The target was the hydrogenase maturation factor HypA from Actinomycetes.

Target sequence: MHEFGVAAGVLDLVEARAAGRPVRAVRLHVGALHRLDRDVFDTAFALMAEGGVADGAEIEVVEVAVTVRCACGATTTADELVVACGRCHAHDLELLAGDDLVLESITVTDTPTAQEVG

Starting minibinder sequence: QLYIFVVQAYRQISDDTVIAYLIDQNGEHEEVTLTRVSDDIYEADTPEGNRVRFEKNNRVASLGPGDKPLIRRKPKELQ

Folding the sequences together gives this model.
């Protein structure tokens, strides 16, 4: 399942950045070309995160639109892959945005210090 | 009719071989092994009838039917 592979990759990034600290929130930028189903992704991430530092973390996803540039100078923006210039209908396009997946930030939970003595 | 991929990233395996990492129009991820066809050009056909072409010296990958690429990309090199 596509969302499981994406969720596994995101979890790896989150755990690396957390460095053992409990995570309560994650903010992602996801290119629209990934066509991420949020419900499926959220389910996959929650399952994989169980028992780890990101267990129960809230996920915020910011979708990044597809942007292509044509030799005619026009840019075309959509929430799916664009195969023709919106101005001149040419097919020779440069992809500028919409295919990336970026972990923007994590928010860690302050872990109580184990300072209790007897 | 047209089945389109975007070449997101690539990895150089040997002098003659590159693995390209693709995202298709449905958001599915695929790996395609590209074989060297000239000094800096690597190519393969996809099962969907498109051709992936990577120009190593220009760091430009393209995908399209036959030899006419529709989408160009500067894919990320993976270590």
């Amino acid at each position: 399942m596509h969302e499981f592979g994406v969720a596994a990759g995101v979890l790896d990034l989150v755990e690396a950045r957390a460095a053992g600290r409990p995570v309560r929130a994650v903010r992602l930028h996801v290119g629209a070309l990934h066509r991420l189903d949020r419900d499926v992704f959220d389910t996959a991430f929650a399952l994989m995160a169980e028992g780890g530092v990101a267990d129960g973390a809230e996920i915020e996803v910011v979708e990044v639109a597809v942007t292509v540039r044509c030799a005619c100078g026009a840019t075309t923006t959509a929430d799916e892959l664009v195969v023709a210039c919106g101005r001149c209908h040419a097919h020779d396009l440069e992809l500028l945005a919409g295919d990336d997946l970026v972990l923007e930030s994590i928010t860690v939970t302050d872990t109580p210090t184990a300072q209790e003595v007897g | 009719q047209l089945y389109i991929f975007v070449v997101q990233a690539y990895r150089q395996i040997s002098d003659d071989t590159v693995i390209a990492y693709l995202i298709d129009q449905n958001g599915e991820h695929e790996e395609v092994t590209l074989t060297r066809v000239s000094d800096d050009i690597y190519e393969a056909d996809t099962p969907e009838g498109n051709r992936v072409r990577f120009e190593k010296n220009n760091r430009v990958a393209s995908l399209g039917p036959g030899d006419k690429p529709l989408i160009r990309r500067k894919p990320k090199e993976l270590q």

All structures and binding effects here were predicted by a model, and experiments might show something different.

Step 1 introduced I4F, N26T and I71Y, with essentially no predicted effect. Neither the starting binder nor this variant could be placed reliably on the target, so there were no contacts to compare. The starting sequence remained the baseline.

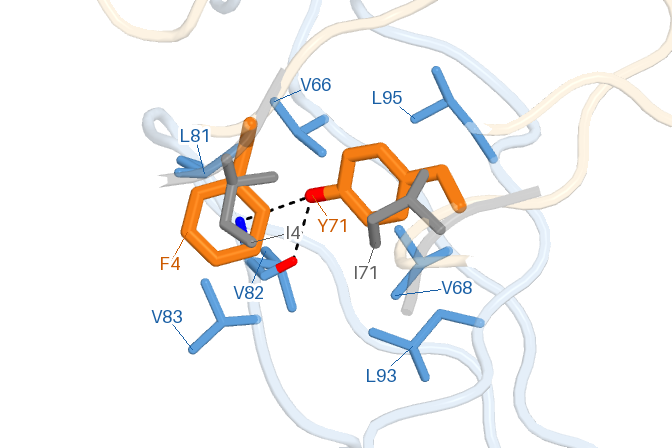
I71Y and I4F near target Leu81, Val83 and Leu93, with old side chains in gray, new ones in orange and target residues in blue. Only one of the repeated predictions is pictured each time, with dashes for its possible hydrogen bonds; a bond that most other predictions lack is treated as absent in the text.

Step 2 paired L70I with R73K and gave a predicted gain. The binder now adopted a defined position, in which its seventh strand met a target strand. Ile70 formed a backbone hydrogen bond with target Leu93, while the positive Lys73 lay against target Asp99 in a salt bridge. Both mutations preserved chemical character, suggesting that side-chain shape mattered, though neither was tested alone. Both entered the baseline.

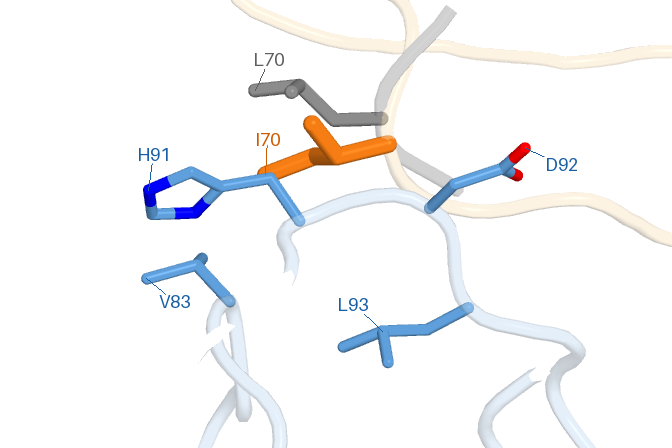
L70I beside target Val83, His91, Asp92 and Leu93.

In step 3, E28A and K73Y were computed to be strongly unfavorable. In the baseline, Glu28 on the third strand had rested against target His2, and Lys73 had paired with target Asp99. The variant had no reliable placement. Tyrosine lacks the charge for that salt bridge, a plausible cause, although shortening residue 28 may have contributed.

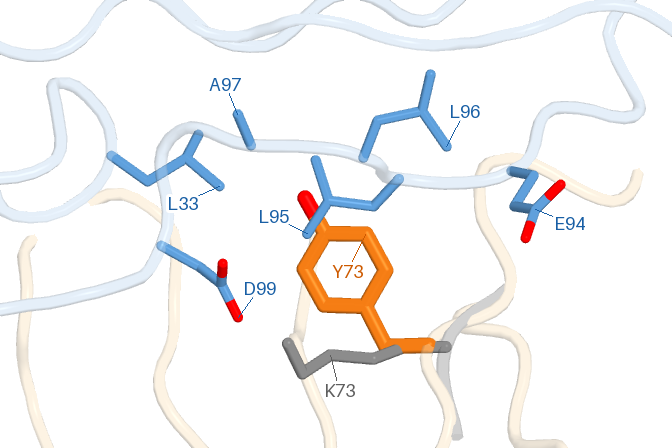
K73Y overlaid on the earlier design's pose, near target Leu95 and Asp99.

Step 4 combined Y3F, G27N, H29D and I71L for a large predicted loss, leaving the binding mode uncertain. Ile71 had packed against target Leu93, Gly27 had grazed target His2 and His34, and the other two residues had no consistent contact. Leucine's different branching or the added bulk at position 27 could have disturbed the fit.

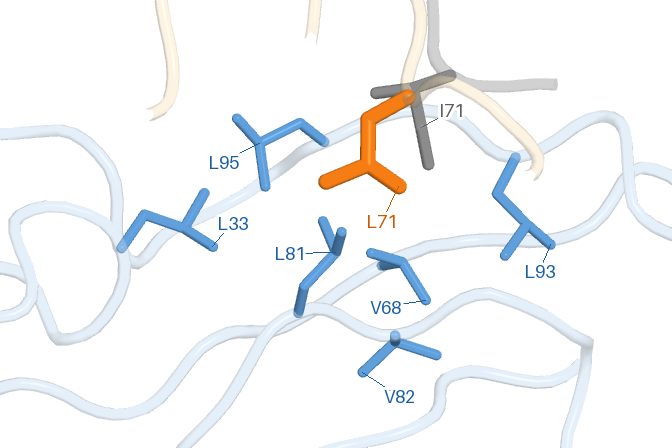
I71L among target Leu81, Leu93 and Leu95.

The mutations of step 5, F5V, I70Q and I71V, were expected to hurt considerably, and no clear complex emerged. Phe5 had made no steady contact, but Ile70 and Ile71 had both engaged target Leu93. A polar glutamine next to a smaller valine may have left this strand with too little hydrophobic surface.

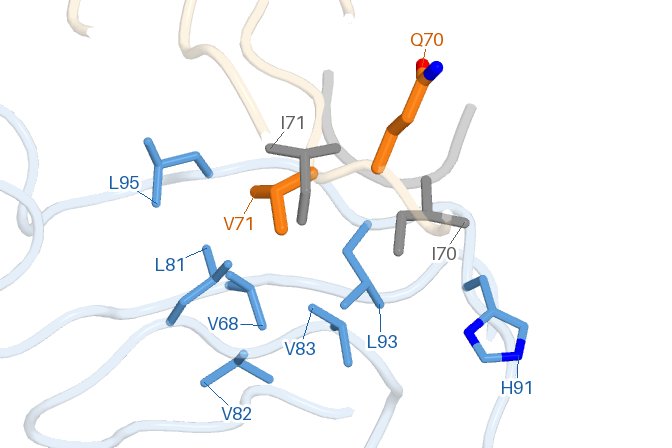
I71V and I70Q with target Val83, Leu93 and Leu95.

For Y3F, D24H, I70V and R72H in step 6, the predicted effect was strongly negative. Arg72 had formed a salt bridge with target Asp92 and backbone hydrogen bonds with target Leu93 and Leu95. Histidine is shorter and mostly neutral, which may partly explain why this variant could not be positioned with confidence.

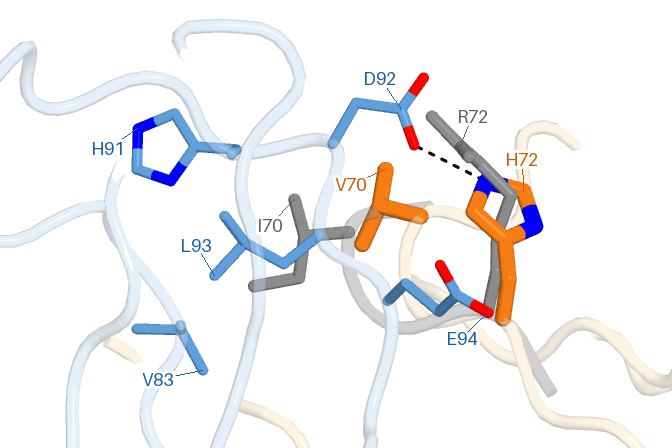
R72H and I70V alongside target Val83, Asp92, Leu93 and Glu94.

Step 7 tried F5L and I23T, and a large predicted loss followed. Ile23, on the second strand, had packed against target His34, whereas the variant lacked a settled orientation. The smaller, more polar threonine may have weakened that packing. Phe5 had no regular target partner, so any effect there was presumably indirect, perhaps through the binder's fold.

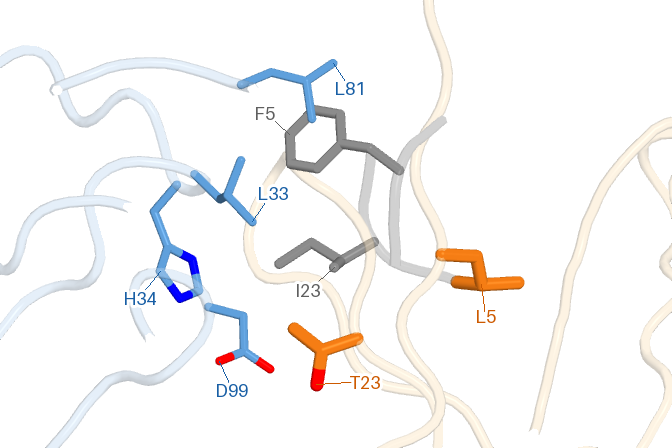
I23T and F5L near target Leu33, His34, Leu81 and Asp99.

In step 8, I4L, R11K and L22V were computed to be favorable. Loop residue 4, previously without a steady contact, now brushed the hydrophobic target residues Leu81 and Val83. Positions 11 and 22 stayed out of the interface, while binder Val6 and Ile23 lost their packing against target Asp99 and His34, respectively. These contacts did not readily explain the gain. All three mutations were carried forward.

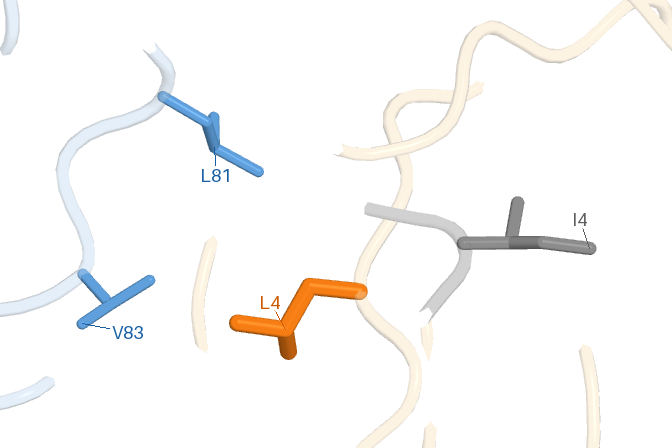
I4L near target Leu81 and Val83, with the old binder overlaid on the new pose.

Step 9 brought H29E, R59Y and K68E, with a sharply negative predicted effect and no dependable binding mode. Of the replaced residues, only His29 had held a steady contact, a hydrogen bond to target His34. Losing it may have mattered, as may making the binder more negative opposite a site with several acidic residues.

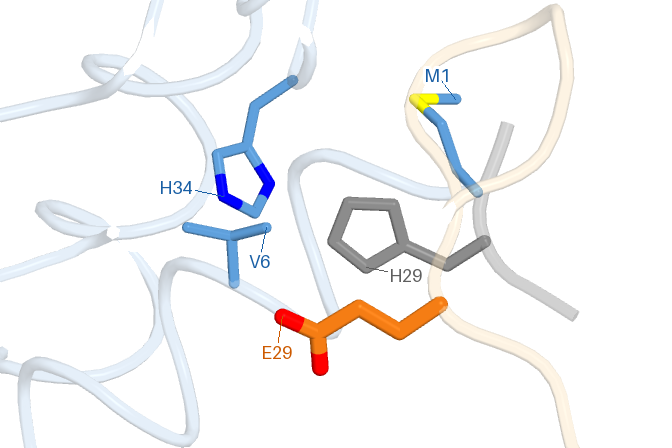
H29E with target Met1, Val6 and His34.

E28L and K73Q, in step 10, were expected to hurt substantially. Glu28 had only skimmed target His2, whereas Lys73 had packed against target Leu95 and formed the salt bridge to Asp99. The variant had no defined placement. Glutamine is polar but uncharged, so the result again pointed toward a need for positive charge at position 73.

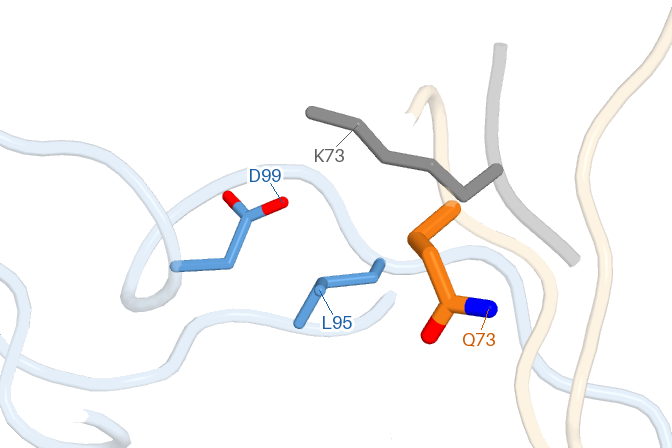
K73Q beside target Leu95 and Asp99.

Step 11 combined D40N, K56D, R59Y and S62L and produced a large predicted gain. Arg59, on the sixth strand, had lacked a stable partner, but Tyr59 packed against target Glu94 and hydrogen-bonded to it, a dual role that suits a ring bearing a hydroxyl. The other mutated residues made no steady contacts. Elsewhere, binder Ile23, Pro69 and Ile71 gained packing against target His34, Asp92 and Leu95, respectively. Tyr59 offered the most direct explanation, but it was not isolated, and its presence in step 9 showed that the accompanying mutations mattered. All four joined the baseline.

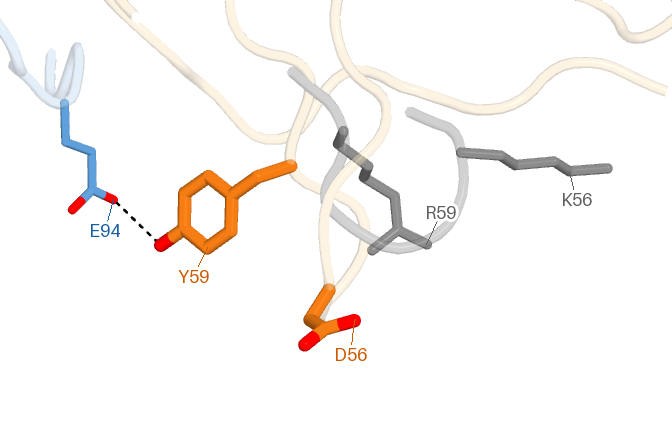
R59Y and K56D shown with target Glu94.

Step 12, comprising D24G, N26M, G27L and R72V, was computed to be highly unfavorable. Val72 kept the backbone hydrogen bonds to target Leu93 and Leu95 but lost the salt bridge to Asp92. Leu27 lacked the backbone hydrogen bond that glycine had made to target His2, and Ile71 traded target Leu93 for Leu81. Binder Leu4 and Glu28 also lost packing. Strand pairing alone therefore seemed insufficient to preserve the predicted affinity.

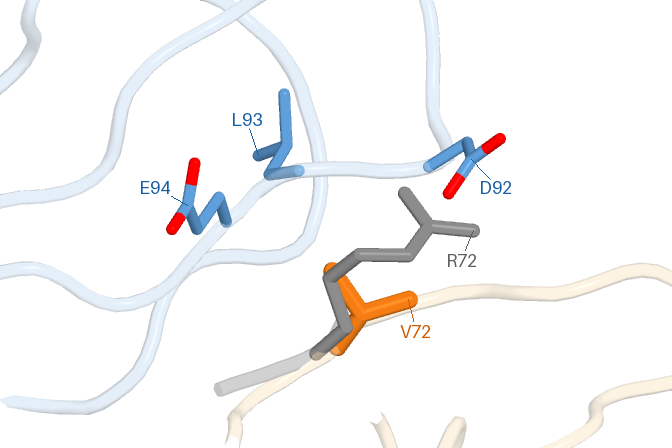
R72V opposite target Asp92, Leu93 and Glu94.

In step 13, Q25E, E28N, H29Q and I71A led to a large predicted loss and an unresolved binding mode. Ile71 had packed against target Leu93 and Leu95, a space that alanine's methyl group would probably fill poorly. Glu28 and His29 had both rested on target His2, with His29 also bonding to His34, so two regions were altered at once.

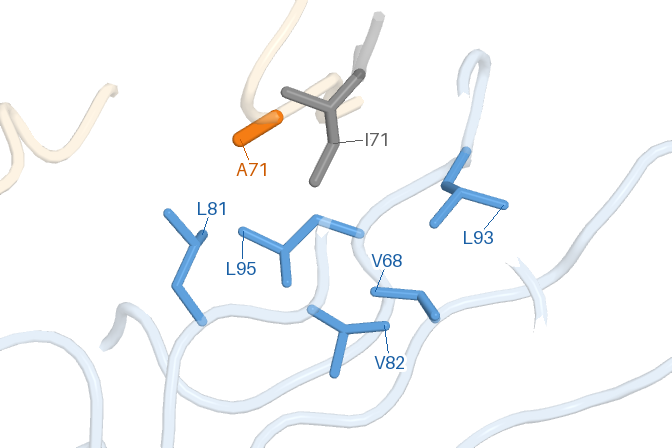
I71A among target Val68, Leu81, Leu93 and Leu95.

Step 14 introduced Q8M, Y59D, I70Q and K73A, and the predicted effect was markedly negative. Each mutation cost an interaction. Met8 lost the hydrogen bond to the backbone of target Asp99, and Asp59 no longer engaged target Glu94, whose like charge may have repelled it. Gln70 kept its backbone bond but stopped packing against target Val83. Ala73 still touched target Leu95 but gave up the salt bridge.

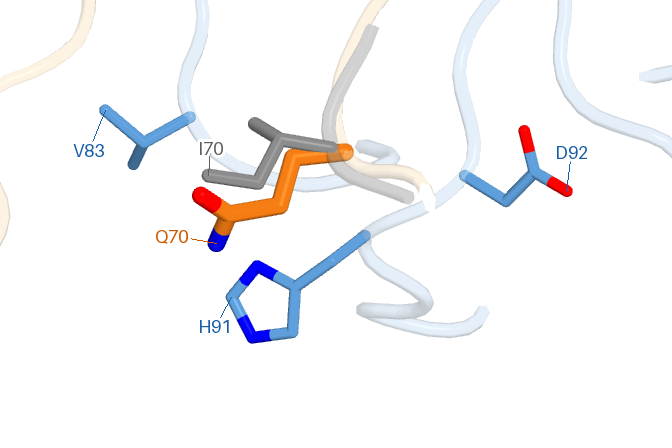
I70Q next to target Val83, His91 and Asp92.

Y59F, P69V, I71F and L78I, in step 15, were expected to hurt greatly. Phe59 lost both the hydrogen bond and the packing with target Glu94, suggesting that tyrosine's hydroxyl had held the ring in place. The bulkier Phe71 kept target Leu93 but exchanged Leu95 for Leu81, another possible cause. Val69 preserved the contact with target Asp92, and residue 78 remained outside the interface.

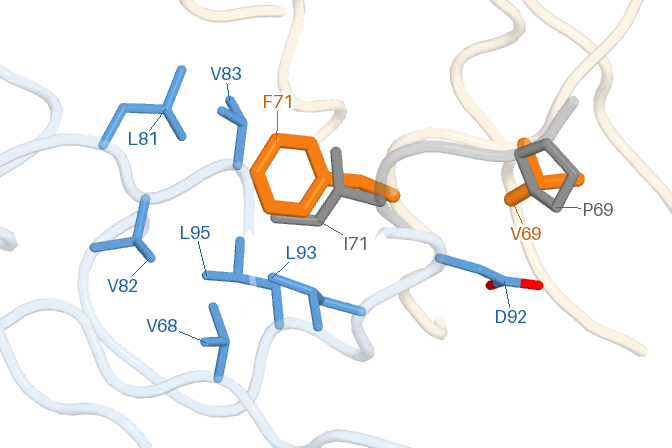
I71F and P69V with target Leu81, Asp92, Leu93 and Leu95.

Step 16 tested L4E, N26M and E28N, which together were computed to be about neutral. Glu4 retained target Val83 but lost Leu81, and Met26 grazed target Arg35 as asparagine had. Binder residues 27 and 28 lost their contacts with target His2. Possibly in compensation, Gln25 packed against target Leu81 and Pro69 gained a backbone hydrogen bond with target Asp92. The baseline stayed unchanged.

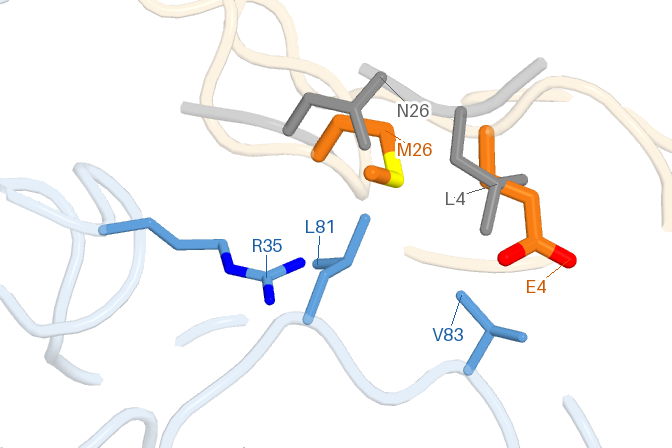
L4E and N26M near target Arg35, Leu81 and Val83.

Step 17 paired I70S with R72E for a large predicted loss, and the binder could no longer be placed reliably. Serine removed the hydrophobic side chain that had met target Val83, while glutamate reversed the charge that had paired with target Asp92. Lost packing, repulsion from the acidic target strand, or both could have been responsible.

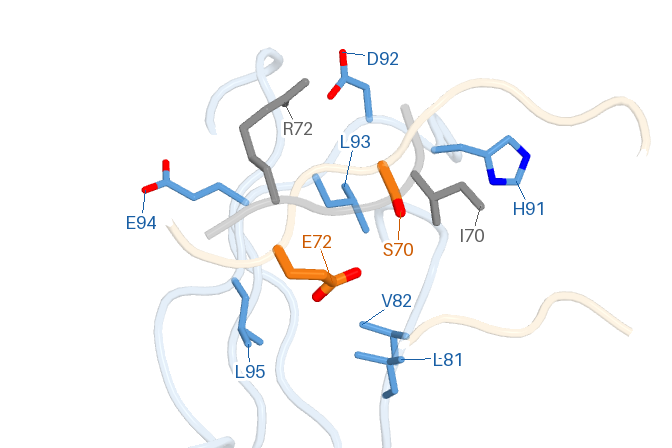
R72E and I70S overlaid on the earlier design's pose, near target Asp92, Leu93 and Glu94.

The best design came from step 11 and showed a large predicted gain over the start, with a confidently modelled interface. It carried I4L, R11K, L22V, D40N, K56D, R59Y, S62L, L70I and R73K.

Final sequence: QLYLFVVQAYKQISDDTVIAYVIDQNGEHEEVTLTRVSDNIYEADTPEGNRVRFEDNNYVALLGPGDKPIIRKKPKELQ

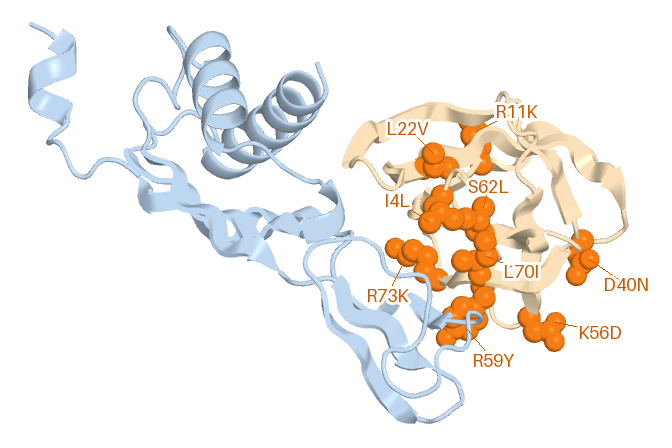
The final complex, with the target in pale blue, the binder in pale orange and side chains that differ from the start as orange spheres.

Overall, the predictions favored a binder strand, residues 70 to 73, that paired with the backbone of target Leu93 and Leu95 and combined hydrophobic packing with positive charge. Isoleucine suited positions 70 and 71, against target Val83, Leu93 and Leu95, while Arg72 and Lys73 complemented target Asp92 and Asp99. Around this strand, the favored design used Tyr59 to engage target Glu94, Gln8 to bond to the backbone of target Asp99, and Ile23 and His29 to meet target His34. Binder positions 4, 26 and 28 appeared more tolerant, at least in one combination.

The predictions disfavored variants that removed the positive charge at 72 or 73, put smaller or polar residues at 70, reshaped Ile71 or dropped the hydroxyl of Tyr59. Because mutations always came in groups, each of these preferences remained an inference.